Client: What is the target, and where does the binder sit on it?

Consultant: It is a YgjP-like metallopeptidase domain-containing protein from Erysipelotrichaceae, possibly just one domain of it. The site combines a strand and its neighboring loop, a helix, and a nearby polar patch. All structures and binding effects here are computed predictions, not laboratory measurements.

Client: The target sequence is: MEVYINGRLTQVHVERKRIRNMYLRVNPDGSLRISCAKSVSEARIRQFIESKESWIIKAQMRVKNKERVHQEGAESPVIWWLGEKKYVRYVEAARDRIVMEGDIMTFYLKDFSEERITKTFRKYASQQLLIMAEESRGQWDDAVCRKHRLPLPSIHTRYMTSRWGVCKPSEHKITLSIRLIHYPREAFESVLLHEYVHFLVQNHSSAFYAHVYRLMPQYDLWNGYLK

The starting nanobody, numbered sequentially rather than by an antibody scheme, is: QVQLVETGGGLVQAGGSLRLSCAASGNTLSIFTMGWFRQAPGKQRELVAAISLFGDINYADSVKGRFTISRDNTKGSVYLQMNSLKPEDTAVYYCAASNWVGMPVEYSYWGRGTQVTVSS

A model of the two together, with the target as the first chain:
């Protein structure tokens, strides 16, 4: 059967089943799929679709946007995010933000200047790294700081090119590079531990690595993602 | 499509300096990483330096401390400042661009190359 949605003639595929309720889906091509009881009339189906027109229009737009991104995928920008590929798309919007949906990273931006893209990405990546740091820090707060009667550090992010992280023991501060967001989570974990151990040993001596390997036997594997 | 044009190659004495420039044109919004590769006769092409739109920088070990990569975000241009040049730096230098950032990076767009010759 066919119906008009937003002034456009739209195909409706009807599946008649042993079910009590009527279910509506939007197919990738924008056509509709209705599942209903065997006794439901086409008039009832039409009334149901008409009652859901606003929802259908929104769903059709989401499907169309996803299909357009896939058609452009061979030339779409790719960001490695925690060791996984994310395919980038840009959408003009009133507020700058990023939305992650599966393997698609959508930049909603006022304009597509490189400065705005970079600023928006760095903010989003910084927020994710700080969440990850809070999820992981408890074991190092205990094993490094509390065990040795040291204050708990503040954890920050900054864009840094020459190093992955910095520990300032006198300030009780760890700073992590935003660049870590591109690498597997394990690489981030190795850097976080590395900077915690600097509260115990300030240089990269055998004593430093004795603490590192005791706390993270897999350190060389995980830190090796950064090389 | 993206097009890359290198400038700044030439002949220089050992210990000298050169600055290479790469201009990108076309669909530059798709470019996240730009870099410099070099190839000496009879050798495999190797990465020299790369820089992402987001600021990731990577250097080959052989050039660390001597070469500096930079990016002009307003022009979409990438530069390679090469100091303390050695005869073993002699090669054709290629600008390359990728629509990828992070690990690993695949480079899809290449310039024609510029010759750098470092004499003894």
């Amino acid at each position: 059967m066919e119906v008009y949605i937003n002034g456009r003639l739209t195909q409706v595929h009807v599946e008649r089943k042993r079910i009590r309720n009527m279910y509506l889906r939007v197919n990738p091509d924008g056509s509709l799929r209705i599942s209903c009881a065997k006794s439901v009339s086409e008039a009832r189906i039409r009334q149901f679709i008409e009652s859901k027109e606003s929802w259908i229009i929104k769903a059709q737009m989401r499907v169309k946007n996803k299909e357009r991104v896939h058609q452009e995928g061979a030339e779409s920008p790719v960001i490695w995010w925690l060791g996984e590929k994310k395919y980038v798309r840009y959408v003009e919007a009133a507020r700058d933000r990023i939305v992650m949906e599966g393997d698609i990273m959508t930049f909603y931006l006022k304009d597509f200047s490189e400065e705005r893209i970079t600023k928006t990405f760095r903010k989003y990546a910084s927020q994710q790294l700080l969440i990850m740091a809070e999820e992981s820090r408890g074991q190092w707060d205990d094993a490094v700081c509390r065990k040795h009667r040291l204050p708990l550090p503040s954890i920050h992010t900054r864009y840094m090119t020459s190093r992955w992280g910095v520990c300032k023991p006198s300030e009780h501060k760890i700073t992590l590079s935003i660049r870590l967001i591109h690498y597997p989570r394990e690489a981030f974990e190795s850097v976080l531990l590395h900077e915690y151990v600097h509260f115990l040993v300030q240089n990269h001596s055998s004593a430093f690595y004795a603490h590192v390997y005791r706390l993270m036997p897999q350190y060389d594997l995980w830190n090796g993602y950064l090389k | 499509q993206v097009q890359l044009v290198e400038t700044g190659g030439g002949l220089v004495q050992a210990g000298g300096s050169l600055r290479l420039s790469c201009a990108a044109s076309g669909n530059t919004l798709s470019i996240f990483t730009m870099g410099w590769f070099r190839q000496a006769p009879g050798k495999q092409r190797e990465l020299v330096a790369a820089i992402s739109l987001f600021g990731d920088i990577n250097y080959a070990d052989s050039v660390k401390g001597r070469f500096t990569i930079s990016r002009d975000n307003t022009k979409g241009s990438v530069y390679l400042q090469m100091n303390s040049l050695k005869p073993e730096d002699t090669a054709v230098y290629y600008c390359a661009a990728s629509n990828w950032v992070g690990m690993p990076v695949e480079y899809s767009y290449w310039g024609r190359g510029t010759q750098v010759t470092v004499s003894s």

What does the substitution L53→I in CDR2 do?

Consultant: It is predicted to diminish binding. The binder's L53 rests against target E114, and its backbone hydrogen-bonds to target T118. The variant cannot be placed reliably. Isoleucine branches closer to the backbone, which may crowd this spot beside the helix.

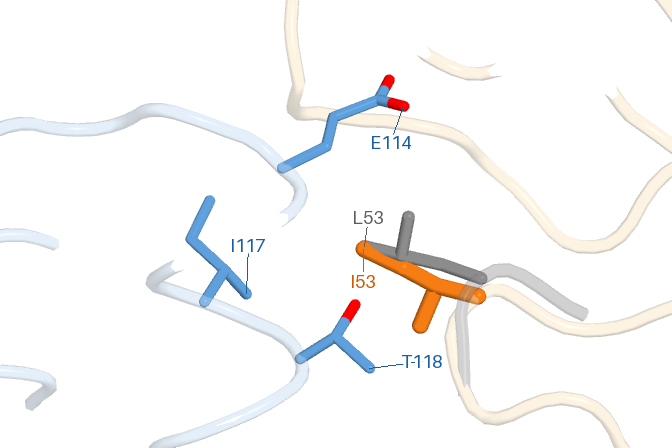
L53→I is overlaid on the parent's pose near target E114, I117 and T118, with the old side chain gray, the new one orange and target residues blue. Only one of the repeated predictions is pictured each time, with dashes for its possible hydrogen bonds; the text goes by what most predictions agree on, which may be fewer bonds.

Client: What about D56→E in CDR2 with G102→L in CDR3?

Consultant: The pair is disfavored by the calculation. D56 forms a salt bridge with target R179 and hydrogen bonds with Y159 and H182, while G102 only grazes target W80 and H182. No dependable pose emerges. Glutamate could overreach, or leucine could lack room; their effects cannot be separated.

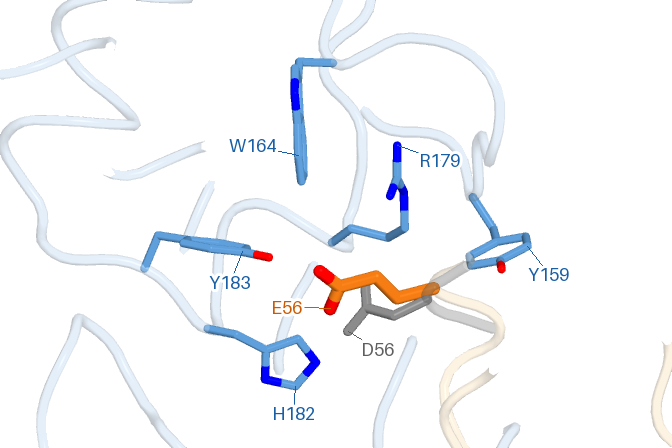
D56→E is overlaid on the parent's pose near target Y159, R179 and H182.

Client: And G55→D, in CDR2?

Consultant: That variant comes out behind in the prediction. The backbone of G55 hydrogen-bonds to target Y159. With aspartate the placement is uncertain, perhaps because this turn needs glycine's flexibility or small size.

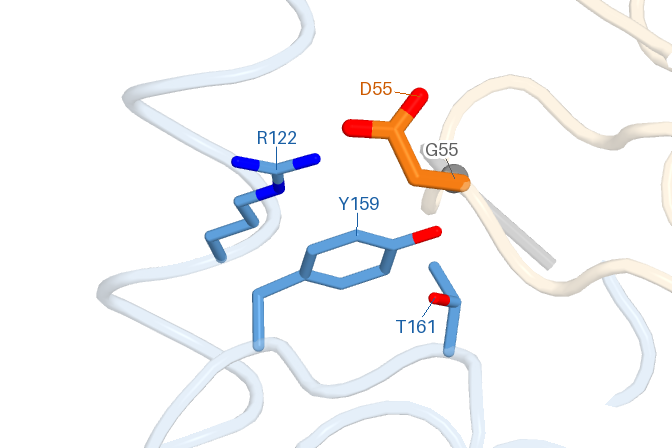
G55→D is overlaid on the parent's pose near target R122, Y159 and T161.

Client: How does F54→Y fare next door?

Consultant: It is expected to be a weaker binder. F54 nestles among target I79, I117, T118 and F121, with a backbone hydrogen bond to R122. The variant has no trustworthy pose. This largely nonpolar pocket may have no room or partner for an added hydroxyl.

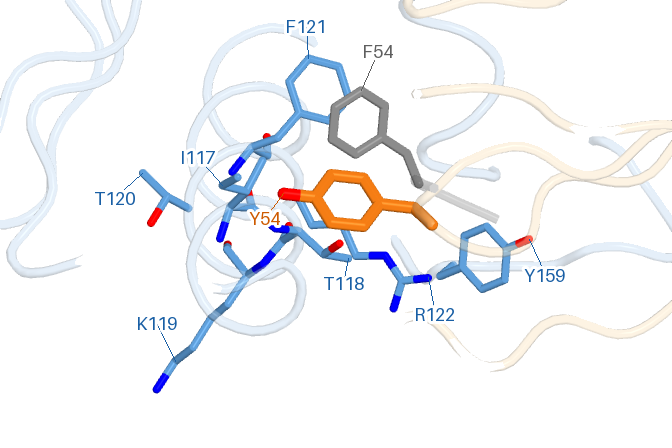
F54→Y is overlaid on the parent's pose near target I117, T118, F121 and R122.

Client: Suppose F32→M in CDR1 is combined with N99→F in CDR3?

Consultant: Together they are predicted to diminish binding. F32 covers target P77, V78, I79 and V88, while N99 hydrogen-bonds to the target backbone at S76 and V78. Phenylalanine has no side-chain hydrogen bonds to offer, but with the pose unresolved, either substitution could be responsible.

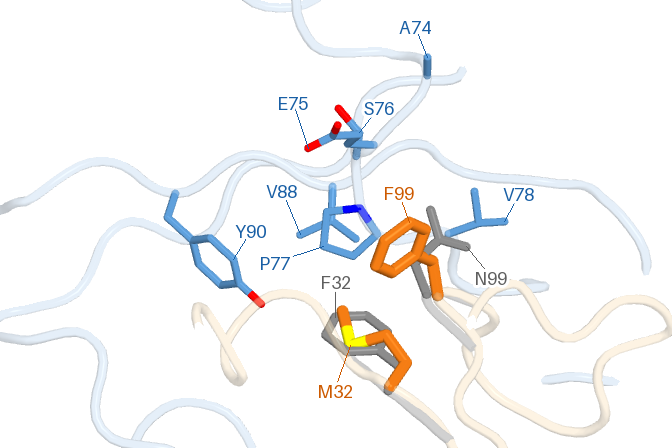
N99→F and F32→M are overlaid on the parent's pose near target S76, P77, V78 and V88.

Client: What happens with V101→D in CDR3?

Consultant: The calculation disfavors it. V101 pairs backbone to backbone with target V78 and W80, and its side chain meets I79 and H182. The variant finds no convincing pose. Burying a charge beside that isoleucine is plausibly costly.

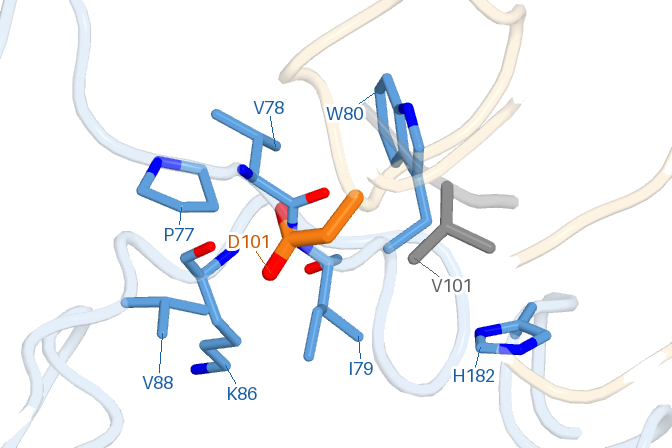
V101→D is overlaid on the parent's pose near target V78, I79, W80 and H182.

Client: And F32→P by itself?

Consultant: Proline comes out behind in the prediction, with no secure placement. It probably cannot replace phenylalanine's contact with the nonpolar patch around target P77 and I79, and its rigid ring may distort CDR1.

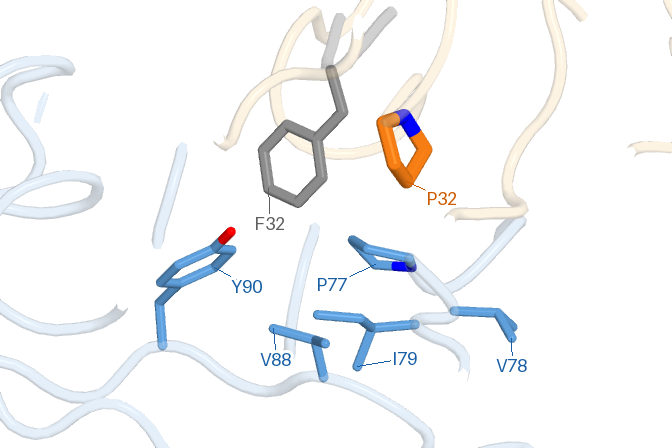
F32→P is shown near target P77, V78, I79, V88 and Y90.

Client: What about L53→V together with D56→G?

Consultant: This variant is expected to bind more weakly, and its pose is unclear. Glycine cannot make aspartate's salt bridge to target R179, and valine brings a shorter, early-branching side chain to target E114. Either could matter.

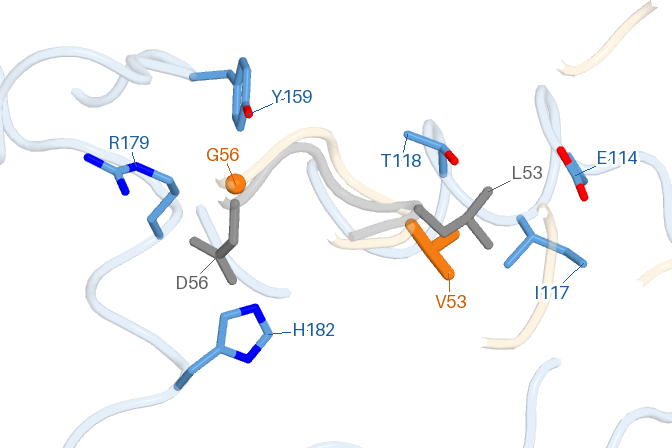
D56→G and L53→V are overlaid on the parent's pose near target E114, T118, R179 and H182.

Client: How do N99→R and V105→I do in CDR3?

Consultant: They are predicted to boost binding, so this variant becomes the parent sequence. R99 keeps the backbone pairing with target V78, lies along A74, E75 and S76, and hydrogen-bonds to the backbone of A74, where asparagine used S76. Elsewhere, binder D56 gains a hydrogen bond to target Y159, and binder M103 loses touch with target P184. Position 105 makes no lasting contact with either side chain, so arginine's reach is the likelier cause, though it is not isolated.

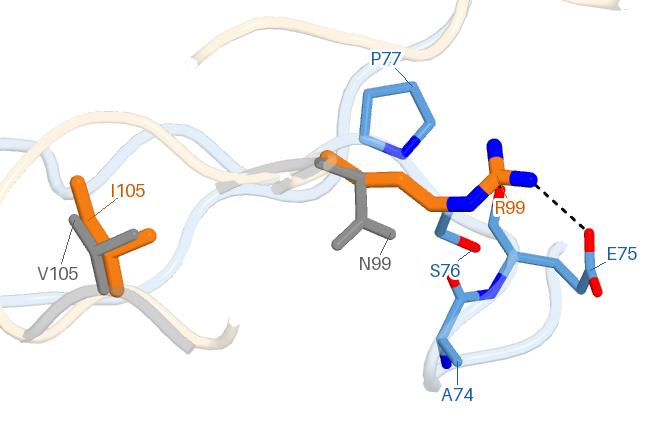
N99→R and V105→I are shown with target A74, E75, S76 and P77.

Client: What do F54→W and I57→E do in CDR2?

Consultant: The calculation strongly disfavors them. In the parent sequence, F54 sits among target I79, T118, F121 and Y159, while I57 only brushes target T161 and R179. The variant has no reliable pose. Tryptophan may overfill the pocket, although the new charge could also contribute.

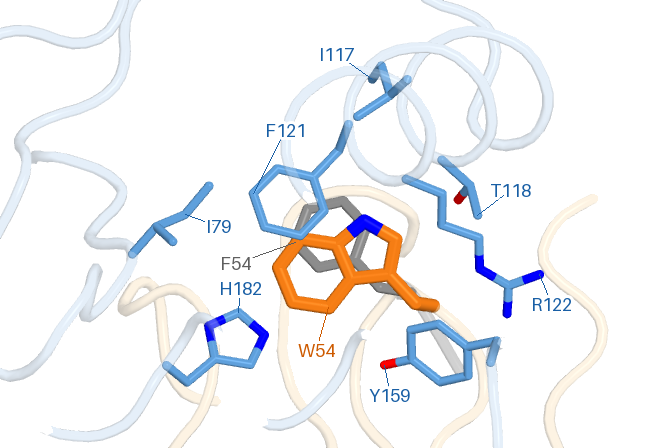
F54→W is overlaid on the parent's pose near target I79, T118, F121 and Y159.

Client: What about F32→L?

Consultant: Leucine comes out ahead in the prediction and joins the parent sequence. It keeps target P77 and I79 but gives up phenylalanine's contacts with V78, V88 and Y90. Binder N73 gains a hydrogen bond to target T118, and the binder's M103 backbone gains one to target W80, while binder D56 loses its bond to target Y159. A smaller side chain may let the surrounding loops settle better.

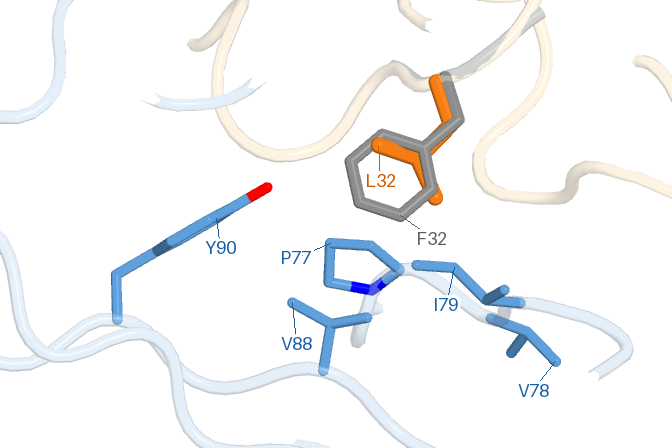
F32→L is shown near target P77, V78, I79, V88 and Y90.

Client: And F54→W paired with P104→A in CDR3?

Consultant: That is expected to be a much weaker binder, with no credible pose. P104 rests against target W80 and hydrogen-bonds to it through the backbone; alanine offers less surface and rigidity. Both tryptophan variants suggest a crowded pocket at binder position 54, but each carries a second substitution.

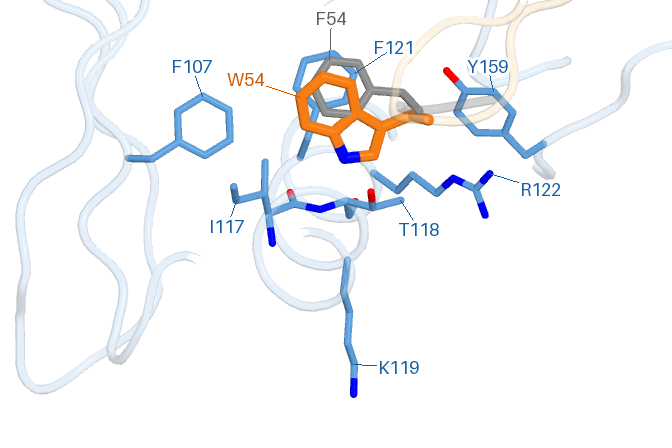
F54→W is overlaid on the parent's pose near target I117, T118, F121 and R122.

Client: What does L32→I do?

Consultant: It is predicted to diminish binding sharply. Isoleucine touches target P77 and I79 just as leucine does, and the only loss is the backbone hydrogen bond from binder P104 to target W80. The contacts hardly explain so large a drop; branching near the backbone may strain CDR1.

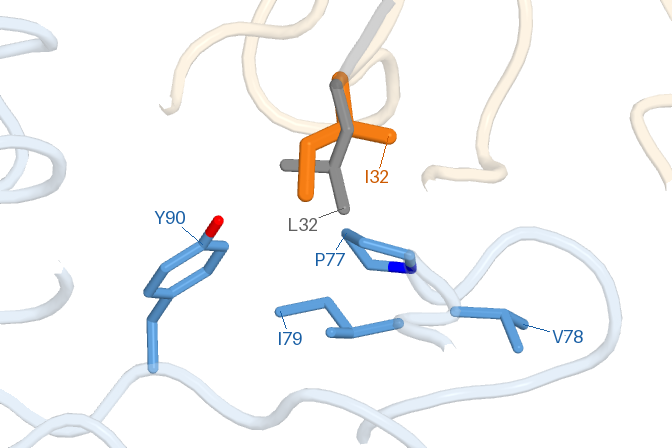
L32→I is shown near target P77, V78, I79 and Y90.

Client: How about T28→Y in CDR1 with R99→M?

Consultant: The variant comes out behind in the prediction. Y28 reaches target E114, where threonine had no persistent contact. M99 touches target E75 and P77 and keeps the V78 pairing, but lacks arginine's hydrogen bonds to the A74 and S76 backbone. Binder F54 and I57 gain contacts with target I117 and R179 respectively, while binder N73 loses its bond to target T118. The lost hydrogen bonds may outweigh the gains, though neither substitution is tested alone.

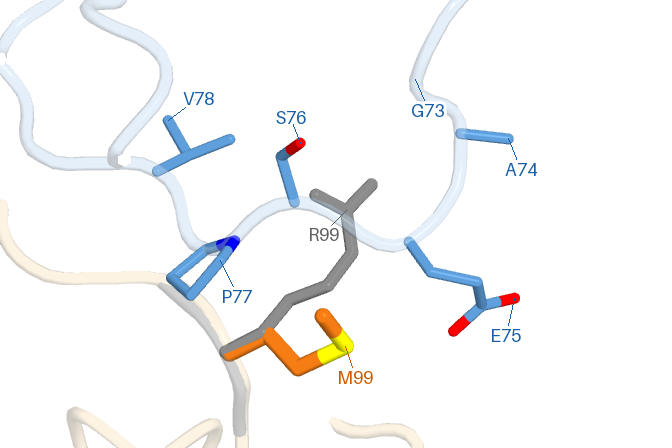
R99→M is shown near target A74, E75, S76, P77 and V78.

Client: And W100→Y with V101→A in CDR3?

Consultant: This pair is strongly favored by the calculation and is carried forward. Y100 keeps tryptophan's contacts with target V78 and W80 but not K85. A101 retains the backbone pairing with V78 and W80 while shedding valine's contacts with target I79 and H182. Binder M103 also loses its hydrogen bond to target W80. These losses do not explain the gain. Smaller side chains may let the backbones pair more comfortably, but neither substitution can take sole credit.

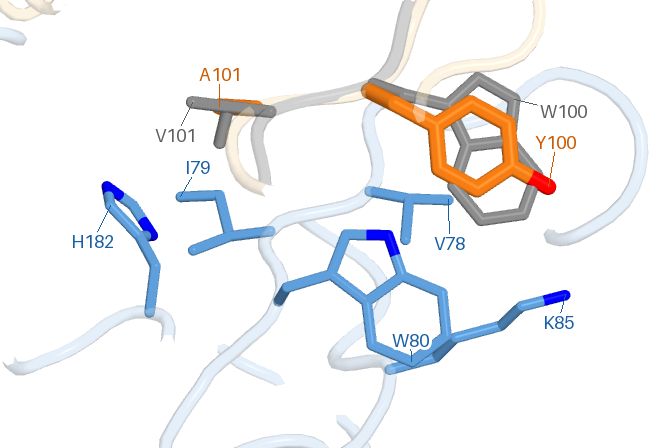
V101→A and W100→Y are shown near target V78, I79, W80, K85 and H182.

Client: Which design is best overall?

Consultant: That last variant, carrying F32→L, N99→R, W100→Y, V101→A and V105→I. It has a confidently modelled interface and is expected to be a far stronger binder than the starting nanobody. Its sequence is: QVQLVETGGGLVQAGGSLRLSCAASGNTLSILTMGWFRQAPGKQRELVAAISLFGDINYADSVKGRFTISRDNTKGSVYLQMNSLKPEDTAVYYCAASRYAGMPIEYSYWGRGTQVTVSS

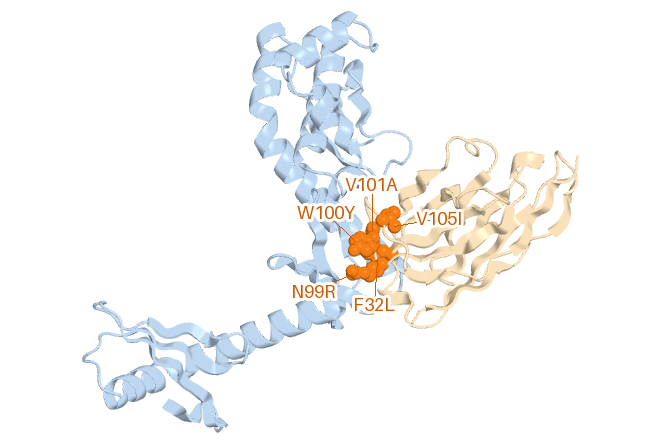
The final complex is shown with the target pale blue, the binder pale orange and side chains that differ from the start as orange spheres.

Client: So what does this target want from a binder?

Consultant: The predictions favor a CDR3 that pairs its backbone with the target strand at V78 and W80. On the binder, that goes with a long hydrogen-bond donor at 99, where arginine reaches the backbone of target G73, A74 and S76. It also goes with tyrosine at 100 alongside a small, uncharged alanine at 101, and proline at 104 against target W80.

In CDR1, they favor leucine at 32 over target P77 and I79, while binder L29 stays against target Y90 and F112. In CDR2, they favor the original L53 beside the helix, F54 in the nonpolar pocket, G55 in the turn, and D56 paired with target R179. Framework R71 keeps a salt bridge to target E114.

The calculations argue against isoleucine at binder positions 32 or 53, proline at 32, larger rings at 54, and aspartate at 55 or 101. Replacing D56 is also disfavored, though only ever in combination. Around the target strand, a well-fitting side chain appears to matter more than extra contact.